A methionine lies exposed on one helix of this target, an interleukin from the frog group Hyloidea. Its greasy side chain shares the surface with several glutamates and a few tyrosines.

The target sequence, possibly one domain of the protein: MNLCIMWIFSIILMQSFQSNYSQSQSGKIIKKELDALRKLFEGSEYWKRNYQRDLRLYTARTDDYTDACTQPVFDCYYEEFQVILQEVSMTGEENIAMQMRNTLEHIKTYRPSESDMVGSCKKCEEYEEEPYDEFVNRFESITQKMHVNGPHKKR

The starting design, a 91-residue helical minibinder: MDEEKYDELLDMYDEVIEYLKKYKDYFKENEEGKKYYERLEKNLEDIKDEIEENGGEFNSKDRIDYRHLKRILRRLERFDREIKEEEEEEE

Structure prediction before any mutation:
């Protein structure tokens, strides 16, 4: 009887820890940067055309973001943003490309540390491709879970 | 990274070059198309230089170039299909 009560408290404590990971200071900062990107691309005719047509980006799922795979998942998102930057640069919209480059350099500072855990991680090309809005929204959601490895970790 | 992806990178580069040769006159019909052709040509020169610099090792620059070329190739393949569809409608 008392052991069941101890099990219940253990479960409640674990659920409390999980709810505390829902927000992070680094997640709030990245959200601001992603909101800036959303606003920037609302003003781009090139991006409106591609947003409505064929742009699909490798987009890791939340359950792909395991403790063993935090860095590869982040790197895949970051590299896909770099591809978008190259494509924006080809449009001749230099001011937009410059602002995107600066935003991505700031986002890069929140790159997770390499994990010591052994695990199988998907290659970037193994993720499903999603439209631009889903890609950005999913990255934002995943970064809310990254507050443990923010830029305050010194090398 | 995958040696197979490096070979795909080189193949996609060649395919993009072949599309540029095929549609050179079409791109140069107007100033917007001519500018796009010139920017893509410069971008491909940069990619070629990066490939030669790496000596066959597939690194993060190569991963970005691979995915960039894949998207360029998708657009060129769509462009090619659209031109073929226009030609069929004129019949």
């Amino acid at each position: 009887m008392n052991l069941c009560i101890m099990w219940i408290f253990s479960i409640i404590l674990m659920q409390s820890f999980q709810s505390n990971y829902s927000q992070s200071q680094s997640g709030k900062i990245i959200k601001k940067e992603l909101d800036a990107l959303r606003k920037l691309f609302e003003g781009s005719e090139y991006w409106k055309r591609n947003y409505q047509r064929d742009l699909r980006l490798y987009t890791a799922r939340t359950d792909d973001y395991t403790d063993a795979c935090t860095q590869p998942v982040f790197d895949c998102y970051y590299e896909e943003f770099q591809v978008i930057l190259q494509e924006v640069s080809m449009t001749g919209e230099e001011n937009i490309a410059m602002q995107m480059r600066n935003t991505l350099e700031h986002i890069k500072t929140y790159r997770p540390s390499e994990s010591d855990m052994v695990g199988s991680c998907k290659k970037c090309e193994e993720y499903e491709e999603e439209p631009y809005d889903e890609f950005v929204n999913r990255f934002e959601s995943i970064t809310q879970k990254m507050h443990v490895n923010g830029p305050h970790k010194k090398r | 990274m995958d040696e197979e992806k490096y070979d795909e990178l080189l193949d996609m580069y060649d395919e993009v070059i072949e599309y540029l040769k095929k549609y050179k006159d079409y791109f140069k019909e107007n100033e917007e198309g001519k500018k796009y052709y010139e920017r893509l040509e410069k971008n491909l020169e940069d990619i070629k230089d990066e490939i030669e610099e790496n000596g066959g090792e597939f690194n993060s620059k190569d991963r970005i170039d691979y995915r960039h070329l894949k998207r360029i190739l998708r657009r060129l393949e769509r462009f090619d299909r659209e031109i073929k569809e226009e030609e069929e409608e004129e019949e």

That methionine is M90. At the start, the binder's second helix lay against it, while the arginine-rich third helix faced the target's E79, E80, E87 and E129. All structures here, and all verdicts on whether binding rose, fell or held, came from computation rather than experiment. Each variant was built on and compared with the reference, the best design up to that point.

The first variant, L40V, shortened a second-helix leucine that rested against the target's M90. It ranked lower. Valine only grazed the methionine, and small gains elsewhere did not compensate. Leucine's extra carbon probably supplies the reach for a hydrophobic contact here.

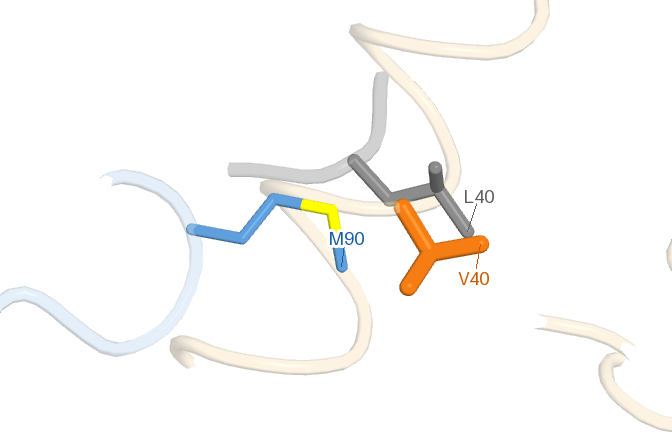
L40V beside the target's M90, with the old side chain in gray, the new one in orange and target residues in blue. Only one of the repeated predictions is pictured each time, with dashes for its possible hydrogen bonds; the text counts only contacts that most of the models share.

One turn away, Y36L replaced a tyrosine that also leaned on the target's M90. Predicted affinity decreased sharply, and the binder could no longer be placed with confidence. That leaves no contacts to interpret, though a smaller side chain without ring or hydroxyl seems a poor substitute.

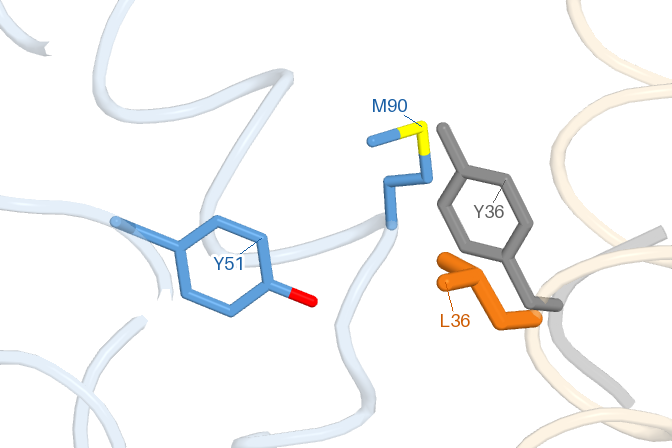
Y36L with the target's Y51 and M90.

S60Q+R78K changed both ends of the third helix. The binder's S60 had hardly reached the target's E79, while its R78 formed a salt bridge with D54 and pressed against the like-charged R53. The pair ranked higher and became the reference. Q60 lay against E79 and hydrogen-bonded to it, and K78 kept the bridge to D54 with less contact to R53. Either mutation could be responsible.

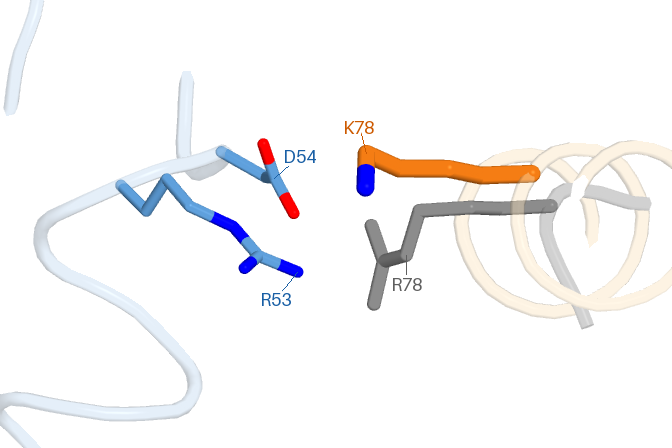
R78K with the target's R53 and D54.

R67Q removed the charge from a central third-helix arginine, which bridged to the target's E79 and E80 and lay against Y58 and C124. The modelled interaction got much weaker. Glutamine touched Y58 and V83 but formed no salt bridges, suggesting that this acidic patch needs a positive partner.

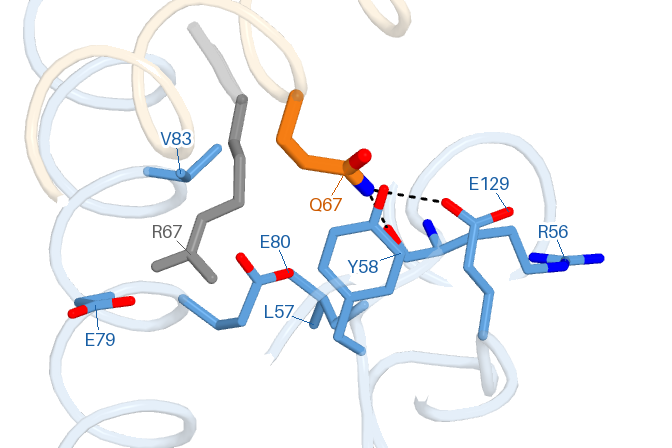
R67Q amid target residues including Y58, E79, E80 and V83.

R67D put a negative charge in place of the same bridging arginine. This was predicted to be severely damaging. Aspartate still touched the target's Y58 but sat close to E80, probably turning attraction into repulsion.

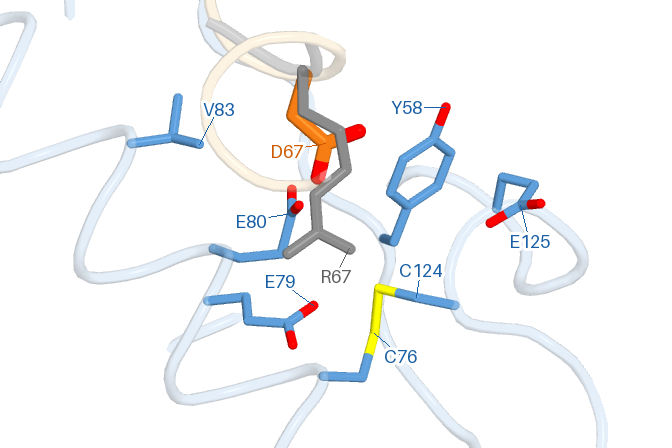
R67D amid target residues including Y58, E79, E80 and C124.

With Q60R, arginine replaced the glutamine hydrogen-bonded to the target's E79. The variant ranked far lower. It did gain a salt bridge to E79, while the binder's I64 lost contact with the target's V83. The contacts do not readily explain so large a drop, although the longer side chain may have disturbed how the helix sat.

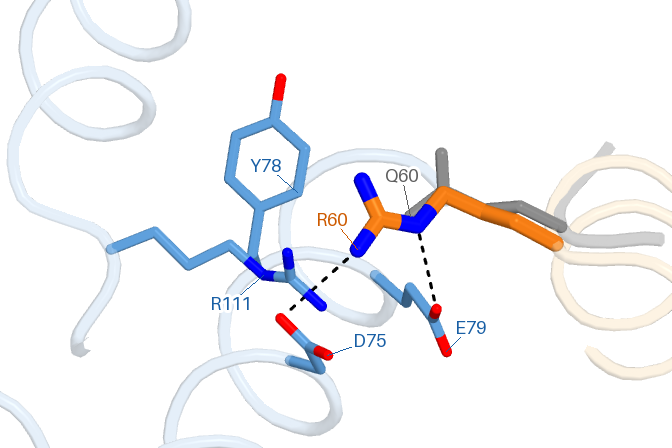
Q60R with the target's D75, Y78, E79 and R111.

Q60L+D65E made that glutamine hydrophobic and lengthened a nearby binder aspartate that hydrogen-bonded to the target's Q86. Predicted affinity fell steeply. The model gave no reliable binding arrangement, and the loss cannot be assigned to either mutation.

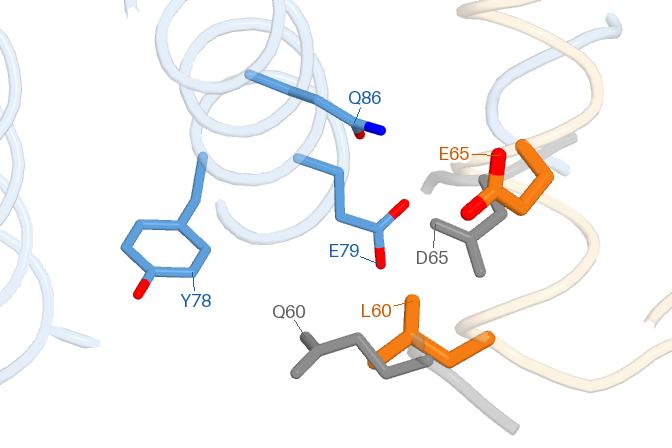
Q60L+D65E with the target's Y78, E79 and Q86.

Further along the third helix, R74S shortened an arginine paired with E129 in a target loop. The modelled interaction weakened. Serine made no lasting contact, the binder's R71 lost its own bridge to E129, and both K70 and R71 let go of the target's Y58. Position 74 may help hold this whole edge in place.

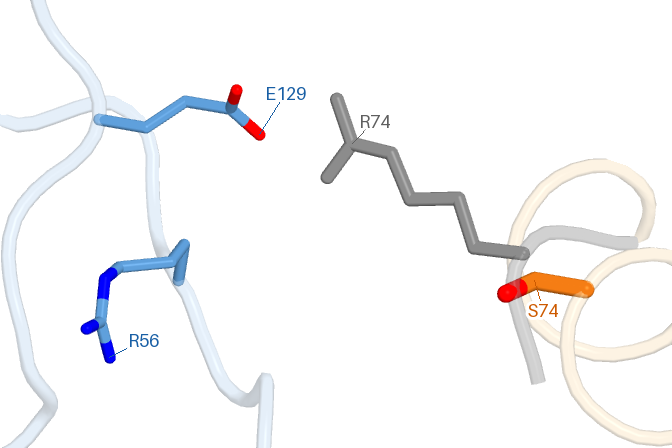
R74S with the target's R56 and E129.

H68M+R71L swapped two polar third-helix residues for hydrophobic ones. H68 had touched the target's V83, Q86 and E87, with a hydrogen bond to Q86. R71 had bridged to E80 and E129, touched Y58 and hydrogen-bonded to the R56 backbone. The pair ranked lower. Methionine settled against Q86 and M90, while leucine only brushed the target. The binder's R67 took over the links to R56 and E129 but gave up E79, so the net loss of polar contacts is a plausible cause.

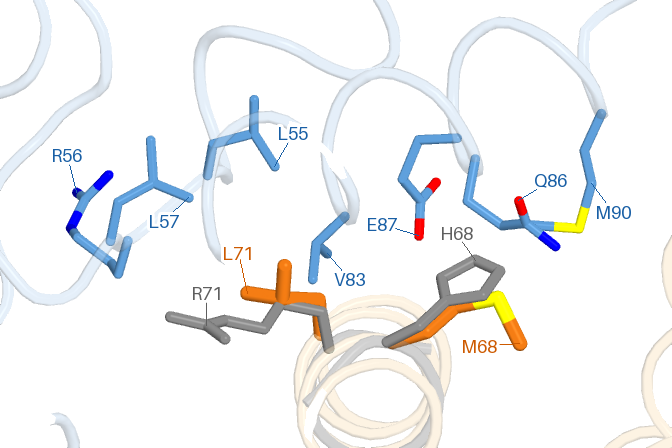
H68M+R71L amid target residues including R56, V83, Q86, E87 and M90.

F79R changed a phenylalanine late in the binder's third helix that had no consistent contact with the target. Predicted affinity increased, and the mutation joined the reference. The arginine made no consistent contact either, but the binder's Y36 now hydrogen-bonded to the target's E87 and lay against E87 and T91. The effect looks indirect, perhaps through altered helix packing or added positive charge facing an acidic site.

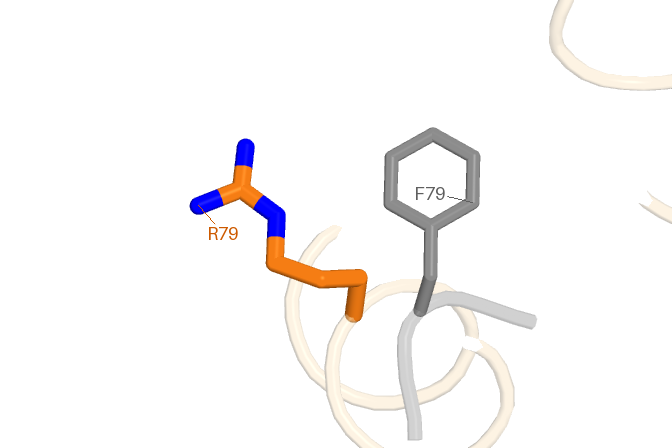
F79R, with no target residue near enough to be drawn.

E57K+R67F reversed a charge in a binder loop that stayed clear of the target and put an aromatic ring in place of the arginine bridging the target's E79 and E80. The modelled interaction became far weaker. K57 stayed clear too, and F67 merely skimmed E79 and V83. The lost salt bridges are the likely cause, given the other substitutions at 67, though E57K was not tested alone.

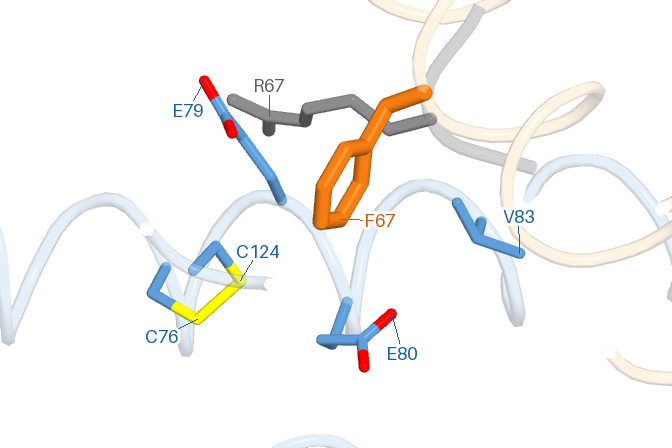
R67F with target residues including E79, E80 and V83, with the old binder overlaid on the new pose.

H68A+R75H trimmed two third-helix residues. In the current reference, H68 touched the target's V83 and M90 and hydrogen-bonded to Q86 and E87, while R75 lay against Y51 and bridged to E87. The variant ranked much lower. The binder shifted: alanine touched only Q86 and E87, H75 reached Y46, N50 and Y51, and the binder's Y36 left E87 and M90. Together, the mutations appear to have undone the network around E87.

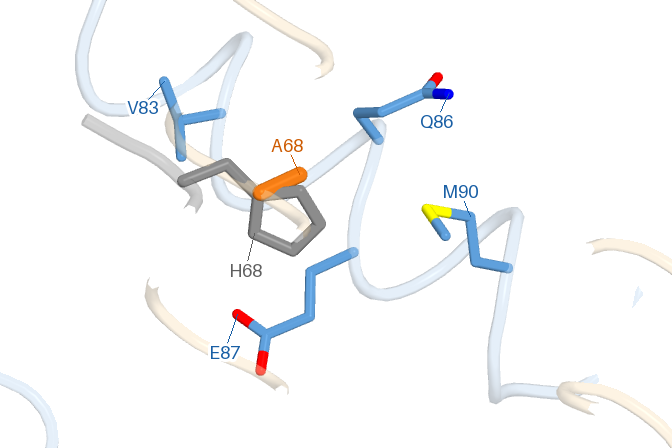
H68A with the target's V83, Q86, E87 and M90.

Y36W enlarged the binder tyrosine that now hydrogen-bonded to the target's E87 and touched M90 and T91. This was predicted to be damaging. Tryptophan kept M90 and found a hydrogen bond to Y51, but lost E87 and T91. Since leucine also fared poorly, tyrosine's particular shape and hydroxyl seem to suit this spot.

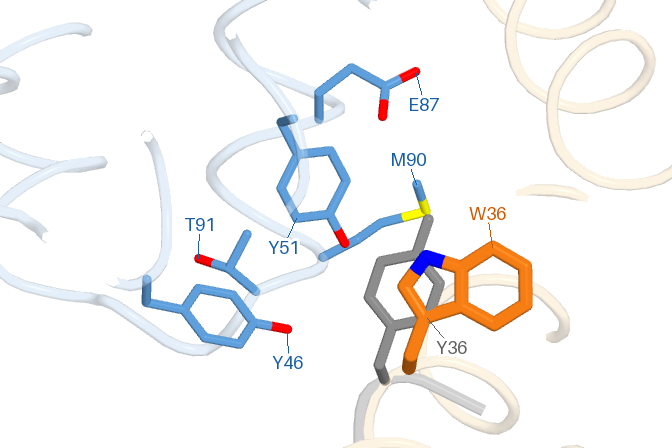
Y36W with the target's Y46, Y51, E87, M90 and T91.

R74K exchanged the arginine bridging to the target's E129 for another positive residue. It was predicted to be tolerated, ranking about level, and the reference stayed unchanged. Lysine had only marginal contact with E129, and the binder's K70 lost its hydrogen bond to the target's Y58. Set beside serine, this suggests that a long, positive side chain nearby matters more than a firm bridge.

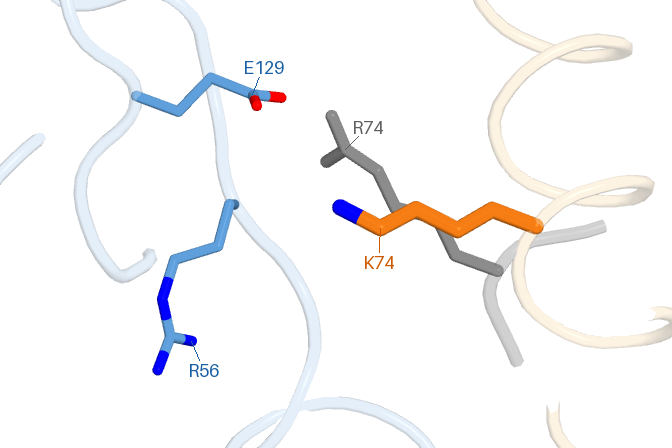
R74K with the target's R56 and E129.

L40E placed an acid where the binder's leucine met the target's M90. Predicted affinity dropped heavily. Glutamate did not engage the target, and the binder's Y36 came away from both E87 and M90. A charge is probably a poor fit in this small hydrophobic cluster.

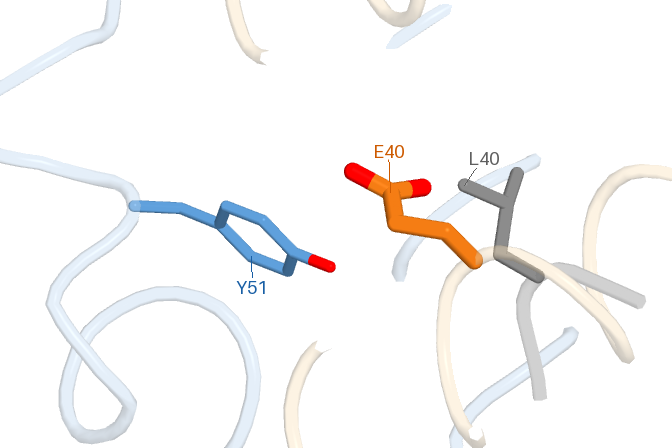
L40E with the target's Y51, with the old binder overlaid on the new pose.

Q60E turned the glutamine hydrogen-bonded to the target's E79 into an acid of similar shape. The modelled interaction was essentially unchanged, and the reference kept Q60. Glutamate still lay against E79 despite the like charge. With arginine ranking so poorly here, size and fit seem to count for more than charge pairing.

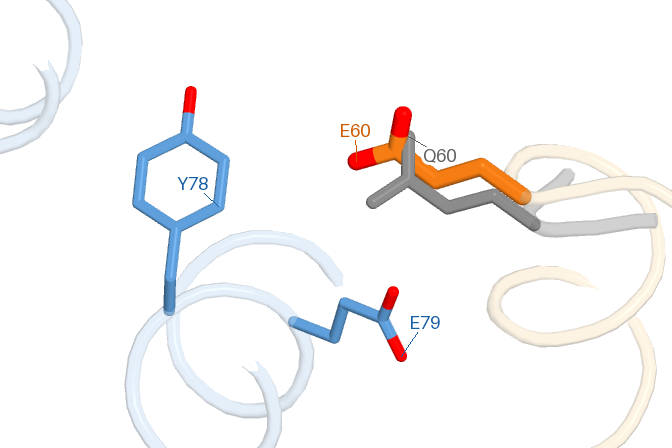
Q60E with the target's Y78 and E79.

R75Y replaced the binder arginine that touched the target's Y51 and bridged to E87. The variant ranked far lower. Tyrosine preserved the Y51 contact but not the bridge, and the binder's Y36 lost E87 and T91. Despite new salt bridges elsewhere, a positive partner for E87 appears hard to do without.

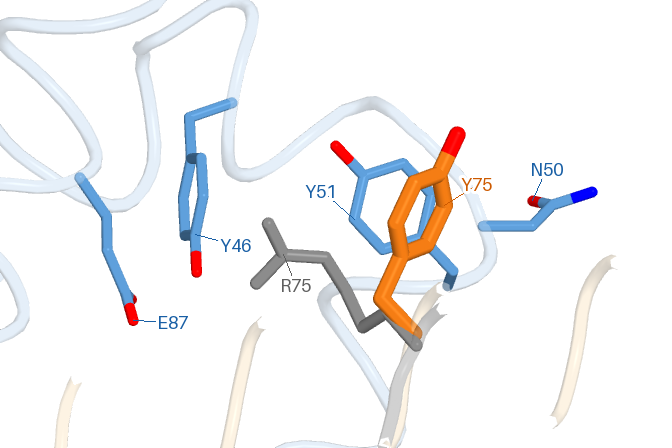
R75Y with the target's Y46, N50, Y51 and E87.

The best design was therefore S60Q+R78K+F79R, which ranked far higher than the start and had a confidently predicted interface.

Its sequence: MDEEKYDELLDMYDEVIEYLKKYKDYFKENEEGKKYYERLEKNLEDIKDEIEENGGEFNQKDRIDYRHLKRILRRLEKRDREIKEEEEEEE

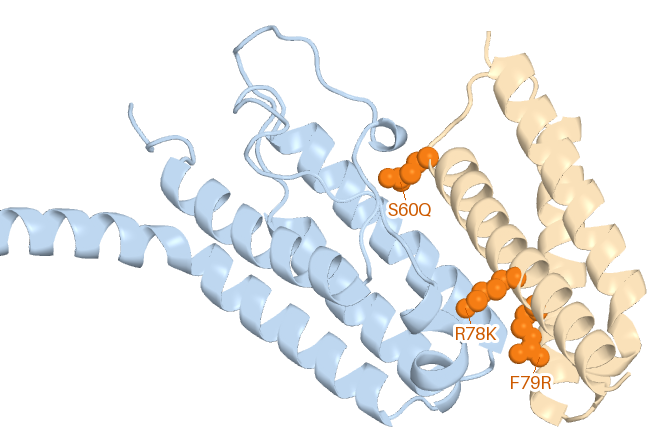
The final complex, with the target in pale blue, the binder in pale orange and side chains that differ from the start as orange spheres.

For this target, the predictions favor a hydrophobic cover for its M90 beside a row of positive charges for its glutamates. On the binder's second helix, that means leucine at 40 and tyrosine at 36, whose hydroxyl can also reach the target's E87. On the third, it means arginine at 67 for the target's E79 and E80, arginine at 75 for E87, and arginine or lysine at 74 near E129. The binder's H68 and R71 look worth keeping for their polar contacts, though they were only changed in paired mutations.

At the margins, the predictions favor glutamine or glutamate at binder position 60, accept lysine at 78 opposite the target's D54, and prefer arginine to phenylalanine at 79, away from direct contact. They argue against shortening or charging position 40, replacing Y36 with leucine or tryptophan, removing the positive charge at 67, 74 or 75, and putting arginine at 60, even though it offers a salt bridge.